# Side-chain replacements in a minibinder against human properdin

The target was human properdin, represented by this sequence: MITEGAQAPRLLLPPLLLLLTLPATGSDPVLCFTQYEESSGKCKGLLGGGVSVEDCCLNTAFAYQKRSGGLCQPCRSPRWSLWSTWAPCSVTCSEGSQLRYRRCVGWNGQCSGKVAPGTLEWQLQACEDQQACP

The starting minibinder had this sequence: HKAMVRILLRTIRILLRAMRAAKSKKTKYMIFGRIRGTAMRIHDIFEEYGSSRELMKTLIDLLKEVDKEKEKVDA

Co-folded model of the target and the binder:
């Protein structure tokens, strides 16, 4: 007869520690765009901000930026961009080196080599800018 | 912006020394990831503001040493 009367617990509110252990929502809000221009790597067709990446990327044709003017990421599966052109040779005479790069572009996955989206990869190559040194 | 690139290049030098000194492959790979992030920041500055031959050569020389260390870790 005494088993009835357990009070409904008012302890559903977590302590302050629970707030510290809960991460912010899965991602910070982003600027969401309707189009990723593959040729330029730019976001086009701004829809607005205050949206999670997950919500923006429900349409895999969309794209996002974390900050205005920042790196544009398409919502499609990640793949490596084309390599940039080679930068000019590092020296004006004798043997030098030149640099090119590519970037892992996409969302919700990895590029080959288990590389996360947004990550840059580089290559170095020998070059000669001028043969005669003083 | 050249001052910022020089700071980031110094950061890569420090990270490379830390990568060489690290005892585990896991730690070496973590440090490599930070080097990659720092190089990305330098690249973004070069894209927006242009580069100089001096700063580009310094970056390339550092990245050569990073590549050598990465190859050792991968072996």
């Amino acid at each position: 007869m005494i088993t009835e009367g357990a009070q409904a617990p008012r302890l559903l509110l977590p302590p302050l520690l629970l707030l510290l252990t809960l991460p912010a929502t899965g991602s910070d809000p982003v600027l969401c765009f309707t189009q990723y221009e593959e040729s330029s790597g730019k976001c086009k067709g701004l829809l607005g901000g205050g949206v999670s990446v997950e919500d923006c990327c429900l349409n895999t044709a969309f794209a996002y930026q974390k900050r205005s003017g920042g790196l544009c990421q398409p919502c499609r599966s990640p793949r490596w961009s084309l390599w940039s052109t080679w930068a000019p040779c590092s020296v004006t005479c004798s043997e030098g080196s030149q640099l090119r790069y590519r970037r892992c572009v996409g969302w919700n996955g990895q590029c080959s080599g288990k590389v996360a989206p947004g990550t840059l990869e580089w290559q170095l190559q020998a070059c000669e800018d001028q043969q005669a040194c003083p | 912006h050249k001052a910022m690139v020089r700071i980031l290049l110094r950061t890569i030098r420090i990270l490379l020394r830390a990568m060489r000194a690290a005892k585990s492959k896991k730690t070496k790979y973590m440090i490599f990831g930070r080097i990659r992030g720092t190089a990305m920041r330098i690249h973004d500055i070069f894209e927006e503001y242009g580069s100089s031959r001096e700063l580009m050569k310094t970056l390339i020389d550092l990245l050569k040493e990073v590549d050598k260390e990465k190859e050792k870790v991968d072996a």

All structures and binding outcomes described here were computed, and none was measured.

## The second and third helices around target Leu120 and Trp122

The first variant changed binder arginine 36 to glutamate and histidine 43 to arginine. Predicted affinity fell sharply relative to the template, meaning the best design so far, here the starting one. Both positions lay on the binder's second helix, where Arg36 had rested against target Thr119, Leu120 and Trp122, and His43 against target Tyr101 and Leu120. The variant could not be placed reliably on properdin, so its contacts offered no explanation.

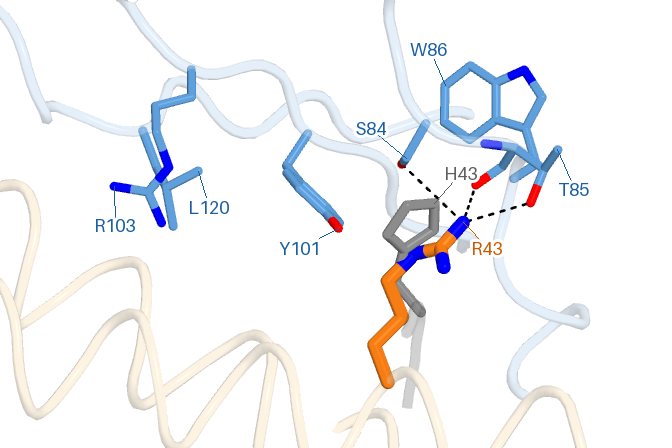
Histidine 43 to arginine near target Tyr101, Arg103 and Leu120, with the old side chain in gray, the new one in orange and target residues in blue. In every panel, a dashed line is a polar contact in that particular model; the description keeps to bonds found in a majority of the models.

Changing arginine 36 to glycine and leucine 63 to phenylalanine also lowered predicted affinity greatly. Leu63, on the binder's third helix, had touched target Leu99 and Trp122. Glycine removes a side chain and tends to destabilize helices, while phenylalanine needs more room than leucine. Either could have mattered, but no dependable binding arrangement emerged.

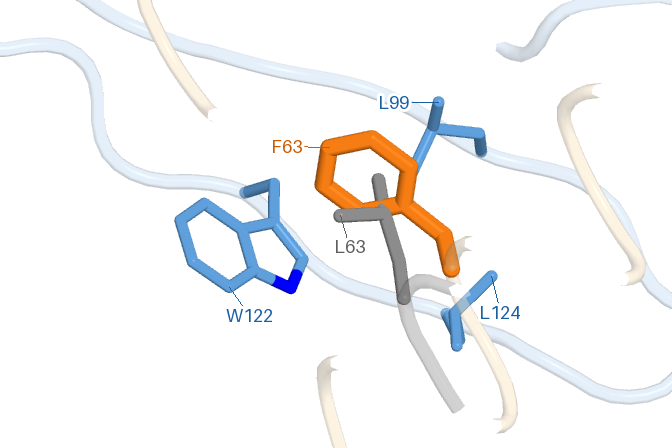
Leucine 63 to phenylalanine beside target Leu99, Trp122 and Leu124.

With arginine 36 to glutamine and methionine 40 to lysine, predicted affinity fell, though less steeply. Binder Met40 had shared target Thr119 and Leu120 with binder Arg36. A charged lysine may have suited that partly nonpolar patch poorly, although the variant's placement was too uncertain to show this.

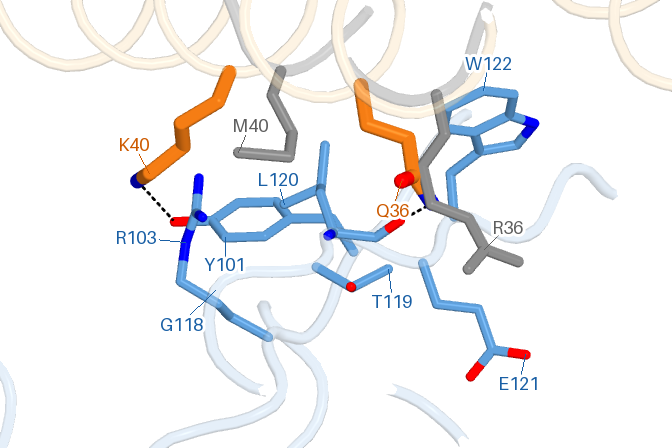
Arginine 36 to glutamine and methionine 40 to lysine, with target Thr119, Leu120 and Trp122.

A variant combining arginine 36 to aspartate with lysine 64 to tyrosine showed a large fall in predicted affinity. Binder Lys64 had hydrogen-bonded to target Ser97 and leaned on target Leu124. No trustworthy complex was obtained, leaving the short, acidic aspartate and the bulky tyrosine both as possible causes.

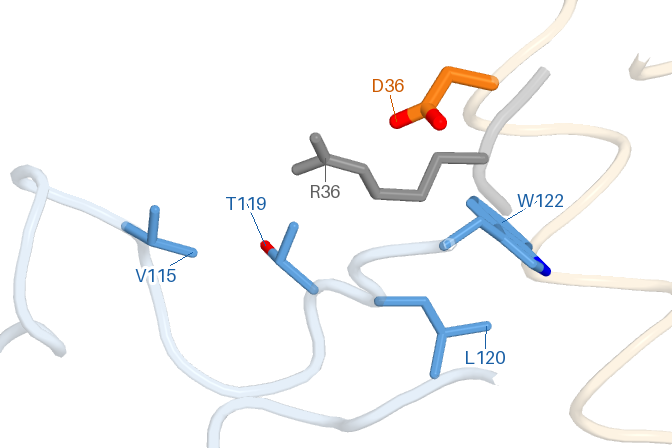
Arginine 36 to aspartate near target Thr119, Leu120 and Trp122.

Next came arginine 36 to lysine, aspartate 44 to glutamate and leucine 63 to asparagine, and predicted affinity dropped far below the template's. The first two replacements preserved charge, including the negative charge through which binder Asp44 had paired with target Arg103. The third put a polar amide where leucine had met target Leu99 and Trp122. That was the greatest chemical change, but the binding geometry was unresolved and its effect was not isolated.

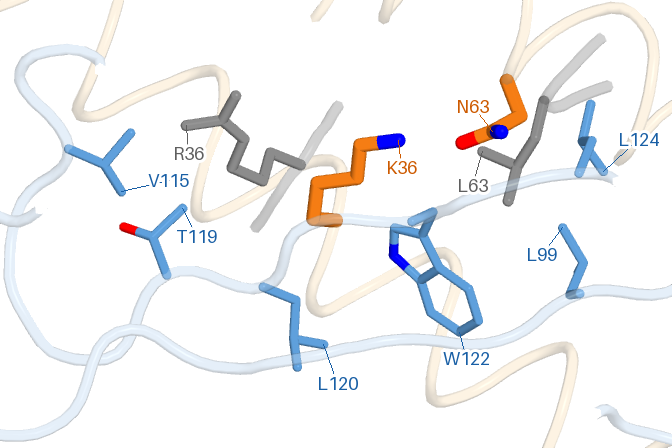
Arginine 36 to lysine and leucine 63 to asparagine, with target Leu99, Leu120 and Trp122.

When histidine 43 to leucine was paired with lysine 64 to leucine, predicted affinity rose sharply. Binder Leu43 kept the contacts with target Tyr101 and Leu120, and binder Leu64 stayed against target Leu124 while giving up the hydrogen bond to target Ser97. Binder Glu47 now reached target Tyr101 and formed a salt bridge with target Arg103, whereas binder Met40 lost target Thr119. Nonpolar side chains probably matched these hydrophobic neighbors better, and the added salt bridge may have helped. Neither leucine could be credited alone, and both entered the new template.

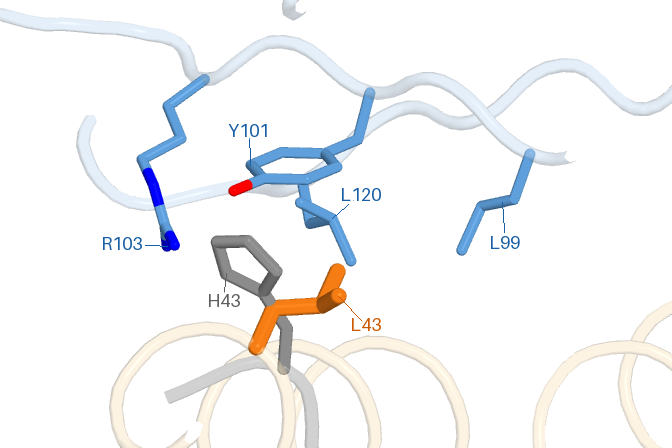
Histidine 43 to leucine among target Leu99, Tyr101, Arg103 and Leu120.

On this template, arginine 36 to tyrosine with leucine 63 to tyrosine brought a steep fall in predicted affinity. Both original residues had touched target Trp122, and binder Arg36 had by now also formed a hydrogen bond to the backbone of target Leu120. The aromatic rings may have crowded the tryptophan, though the variant had no reliable placement to confirm it.

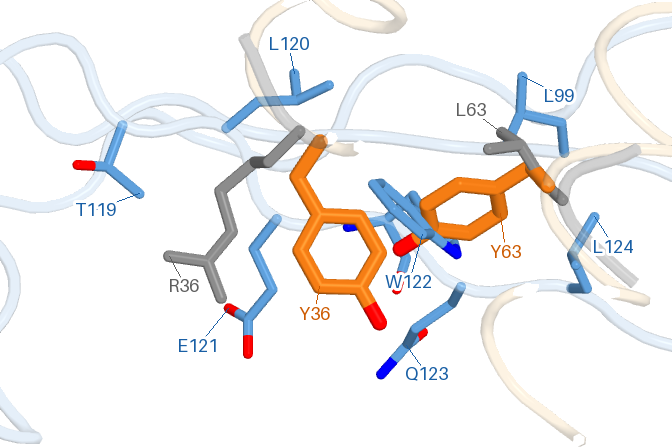
Leucine 63 to tyrosine and arginine 36 to tyrosine, laid onto the earlier design's pose, with target Leu99, Leu120 and Trp122.

## The surface around target Tyr101 and Arg103

Methionine 40 to serine, together with aspartate 44 to leucine, raised predicted affinity. Binder Met40 had lain against target Gly118 and Leu120. The smaller serine kept the latter contact and hydrogen-bonded to target Arg103 through both backbone and side chain. Binder Leu44 exchanged the aspartate's salt bridge for packing against target Leu71 and Arg103, while binder Arg36 stopped packing against target Leu120. The lost charge pair was perhaps dispensable because binder Glu47 already supplied one. Both replacements were carried into the template.

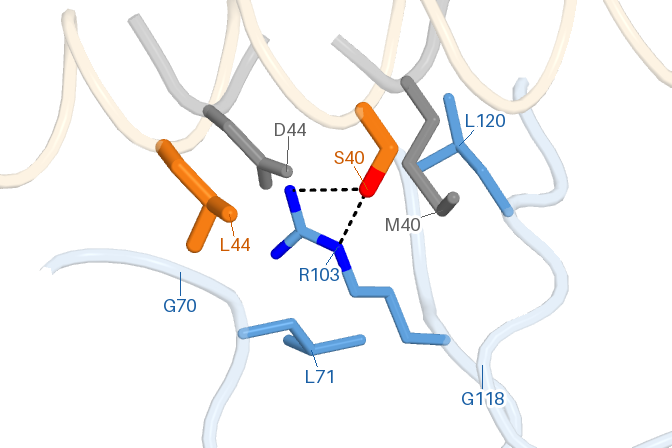
Methionine 40 to serine and aspartate 44 to leucine, with target Leu71, Arg103 and Leu120.

The following variant carried leucine 43 to asparagine, glutamate 48 to aspartate and leucine 63 to tyrosine, and its predicted affinity fell. Binder Asn43 still met target Tyr101 and Leu120, binder Asp48 kept the salt bridge to target Lys42, and binder Tyr63 touched target Leu99 as well as Trp122. Binder Arg36 and Ala39 gained contacts, but binder Phe32 left target Trp122 and binder Leu44 left target Arg103. These losses, or a polar amide in a hydrophobic setting, may have outweighed the gains.

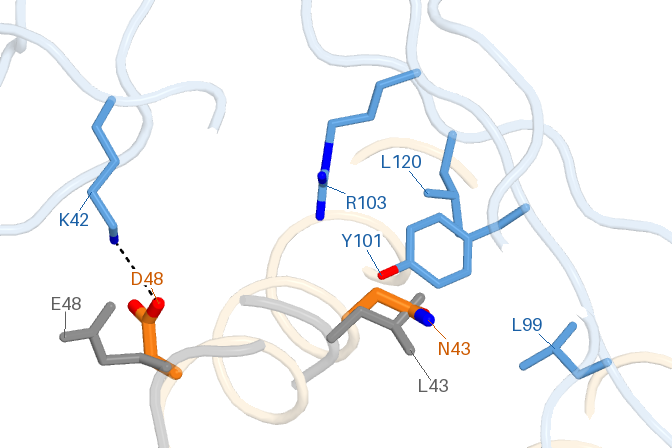
Leucine 43 to asparagine and glutamate 48 to aspartate, with target Lys42, Tyr101 and Leu120.

Changing leucine 43 to methionine and leucine 63 to asparagine cut predicted affinity severely. No credible complex remained in which to trace their former contacts with target Tyr101, Leu120 and Trp122. Methionine preserved hydrophobic character, so the polar asparagine was the likelier cause, consistent with the earlier variant containing binder Asn63.

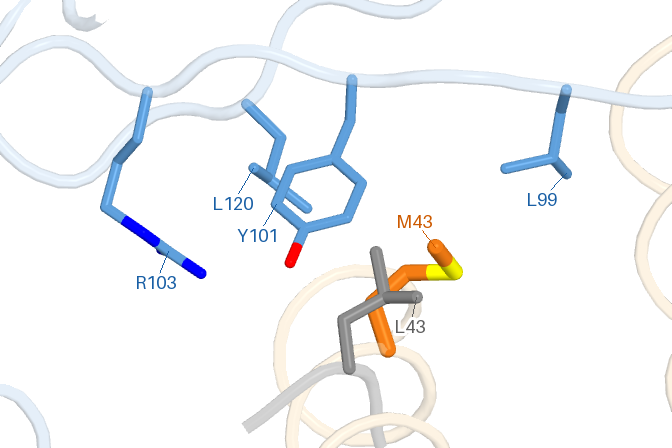
Leucine 43 to methionine near target Leu99, Tyr101 and Leu120.

Serine 40 to isoleucine, glutamate 47 to lysine and arginine 53 to methionine together produced a large fall in predicted affinity. Binder Ile40 retained target Leu120 but lost the hydrogen bonds to target Arg103. Binder Lys47 only grazed target Tyr101, without the glutamate's hydrogen bond to it or salt bridge to target Arg103. On the third helix, binder Met53 kept target Thr92 but lost the bond to the backbone of target Cys89. Every replacement removed polar interactions, so the cost may have been shared.

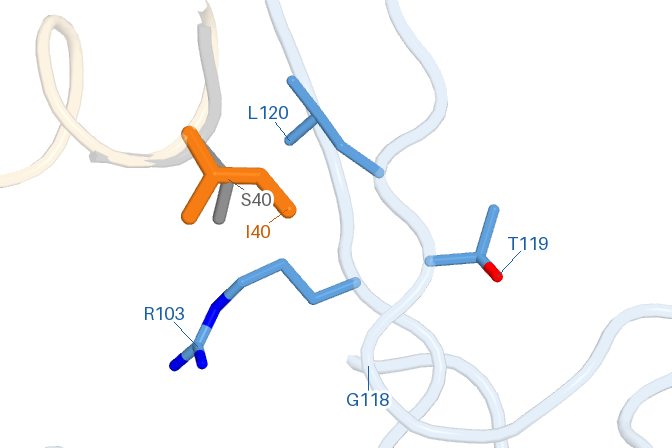
Serine 40 to isoleucine beside target Arg103 and Leu120.

After arginine 36 to glutamine, serine 40 to leucine and threonine 58 to aspartate, predicted affinity was essentially unchanged, and the template was retained. Binder Gln36 preserved the bond to the backbone of target Leu120 and the contact with target Trp122. Binder Leu40 lay against target Arg103 and Leu120, perhaps compensating for the loss of the serine's hydrogen bonds and of binder Glu47's salt bridge. Binder position 58 made no lasting contact in either form.

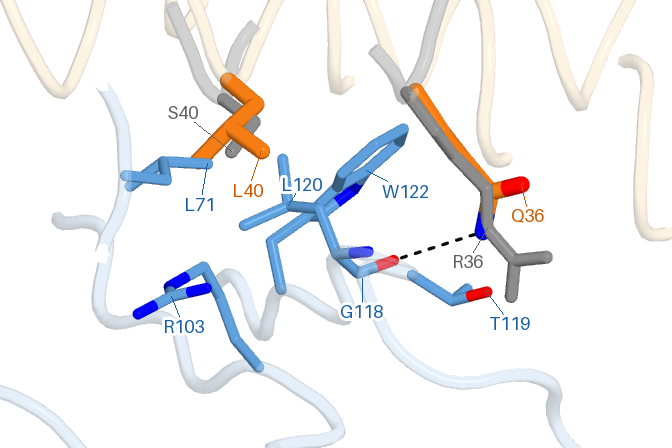
Arginine 36 to glutamine and serine 40 to leucine, with target Arg103, Leu120 and Trp122.

## The aromatic residues Tyr101 and Trp122 of the target

A variant with glutamate 47 to aspartate, leucine 63 to isoleucine and valine 66 to serine fell far below the template in predicted affinity. The shorter binder Asp47 kept the salt bridge to target Arg103 but not the hydrogen bond to target Tyr101. Binder Ile63 still touched target Trp122, and binder Ala39 joined it, but binder Ser66 and Phe32 lost that contact. Binder Arg36 also lost its bond to the target backbone. Altered packing around the tryptophan and weaker polar anchoring were both plausible causes.

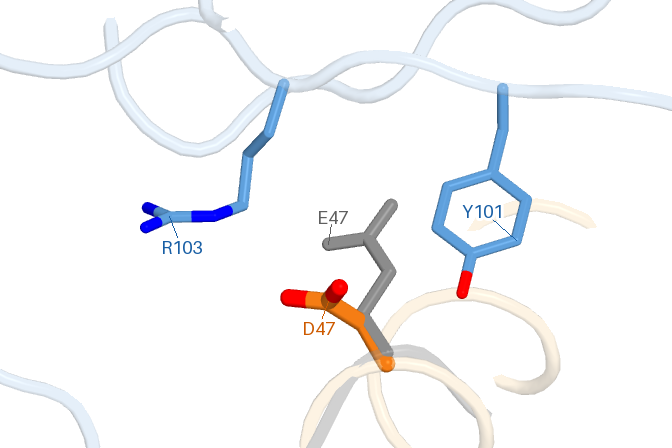
Glutamate 47 to aspartate with target Tyr101 and Arg103, the old binder laid onto the new pose.

Pairing arginine 36 to lysine with glutamate 47 to leucine lowered predicted affinity markedly. Binder Lys36 retained target Trp122 but lost target Thr119 and the bond to target Leu120, while binder Leu47 scarcely reached target Tyr101 and Arg103. Binder Ser40 switched its hydrogen bonding from target Arg103 to the backbone of target Leu120. The polar network around the target arginine had come apart, which probably contributed.

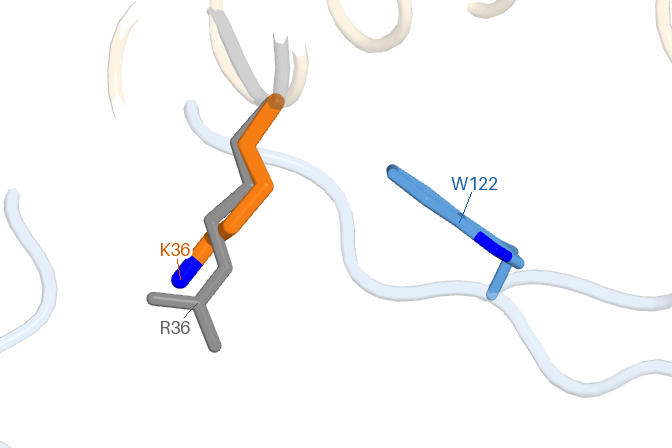
Arginine 36 to lysine beside target Trp122, the old binder laid onto the new pose.

With leucine 43 to tyrosine and valine 66 to tryptophan, the fall in predicted affinity was again large. Both rings kept their predecessors' partners, and binder Tyr43 added target Leu99. However, binder Phe32 lost target Trp122, and the backbone of binder Ser40 no longer bonded to target Arg103. The added bulk may have disturbed the fit of neighboring residues.

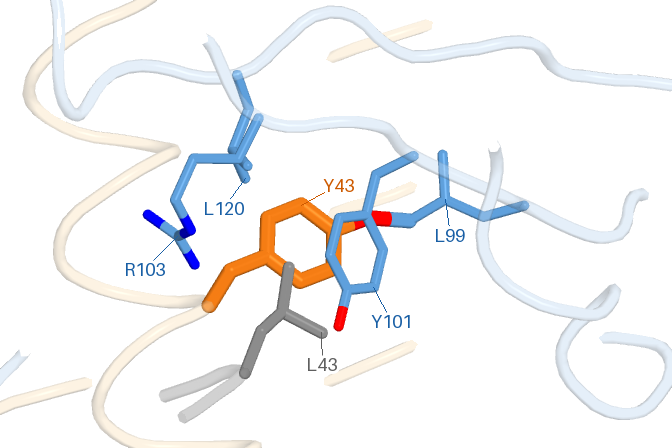
Leucine 43 to tyrosine among target Leu99, Tyr101 and Leu120.

## The target loop from Cys89 to Thr92

Arginine 53 to methionine and valine 66 to leucine sent predicted affinity sharply down. Binder Met53 again touched target Thr92 without bonding to target Cys89, and binder Leu66, although larger than valine, only brushed target Trp122. Binder Ala39, Ser40 and Leu43 gained contacts, but binder Phe32 lost the tryptophan and binder Arg36 lost its bond to the target backbone. Changes so widely spread suggested a shift in how the binder sat.

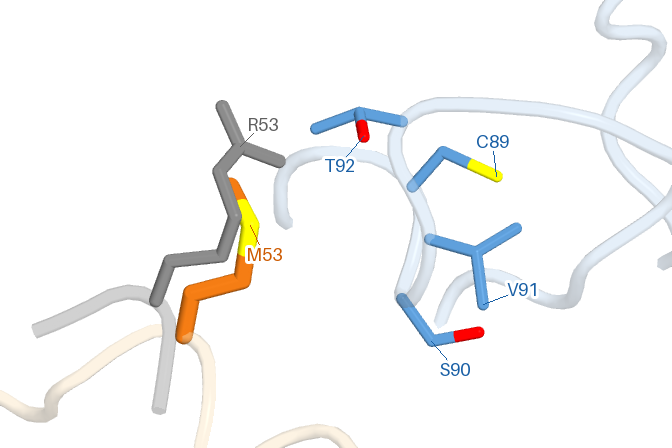
Arginine 53 to methionine beside target Cys89, Ser90, Val91 and Thr92.

When arginine 36 to glutamine, leucine 43 to methionine and arginine 53 to phenylalanine were combined, predicted affinity rose. Binder Gln36 kept the bond to target Leu120 and the contact with target Trp122, and binder Met43 kept target Tyr101 and Leu120. Binder Phe53 gave up the bond to target Cys89 but spread across target Ser90, Val91 and Thr92, while binder Ile60 gained target Ser90. Broader coverage of the loop was a plausible reason for the rise, although no variant isolated it. All three replacements were kept.

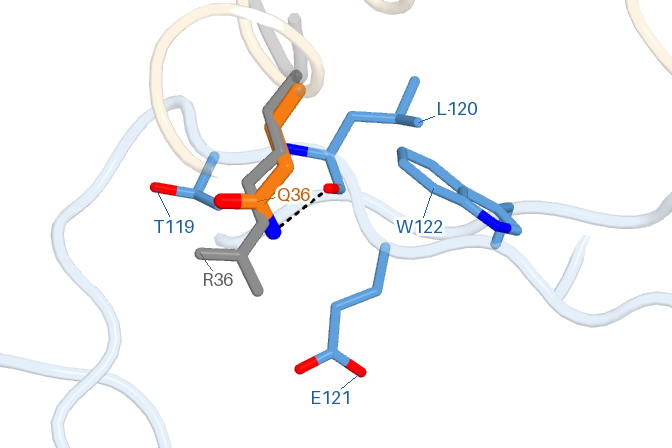
Arginine 36 to glutamine near target Thr119, Leu120 and Trp122.

## The interface as a whole

That variant was the best overall, with a confidently modelled interface and a predicted affinity far above that of the start. It carried the new binder residues Gln36, Ser40, Met43, Leu44, Phe53 and Leu64.

Its sequence was: HKAMVRILLRTIRILLRAMRAAKSKKTKYMIFGRIQGTASRIMLIFEEYGSSFELMKTLIDLLLEVDKEKEKVDA

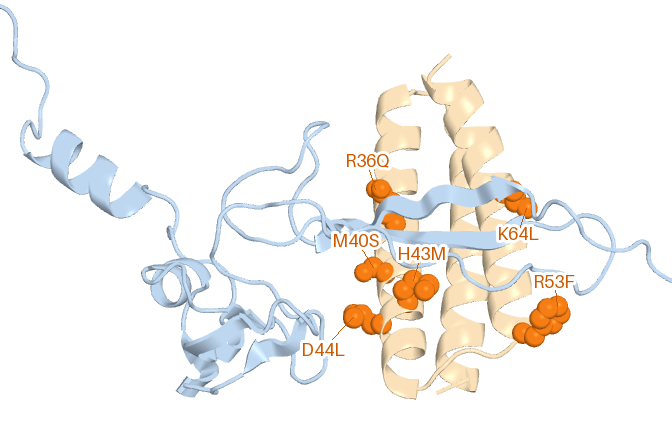
The final complex, with properdin in pale blue, the binder in pale orange and side chains that differ from the start as orange spheres.

The predictions favored a largely hydrophobic face spread over two binder helices. Binder Phe32, Leu63 and Val66 surrounded target Trp122, to which binder Asp67 hydrogen-bonded. Leucine or methionine at binder position 43 suited target Tyr101 and Leu120, and leucine at 44 met target Leu71 and Arg103. Binder Ile60 and Leu64 covered target Ser97 and Leu124, and an aromatic ring at binder position 53 covered the loop around target Val91.

The favored polar residues each had a definite partner. Arginine or glutamine at binder position 36 bonded to the backbone of target Leu120, so positive charge appeared unnecessary there. Binder Glu47 linked target Tyr101 and Arg103, and binder Glu48 paired with target Lys42. Serine at binder position 40 also engaged target Arg103, although leucine was tolerated in one combination.

The predictions disfavored every variant that altered binder Leu63 or Val66, or that shortened, neutralized or reversed the charge of binder Glu47. They also disfavored those with arginine, asparagine or tyrosine at binder position 43, methionine at 53, or an acidic residue, glycine, lysine or tyrosine at 36. Because replacements always came in groups, these preferences were better supported for the combinations than for any single side chain.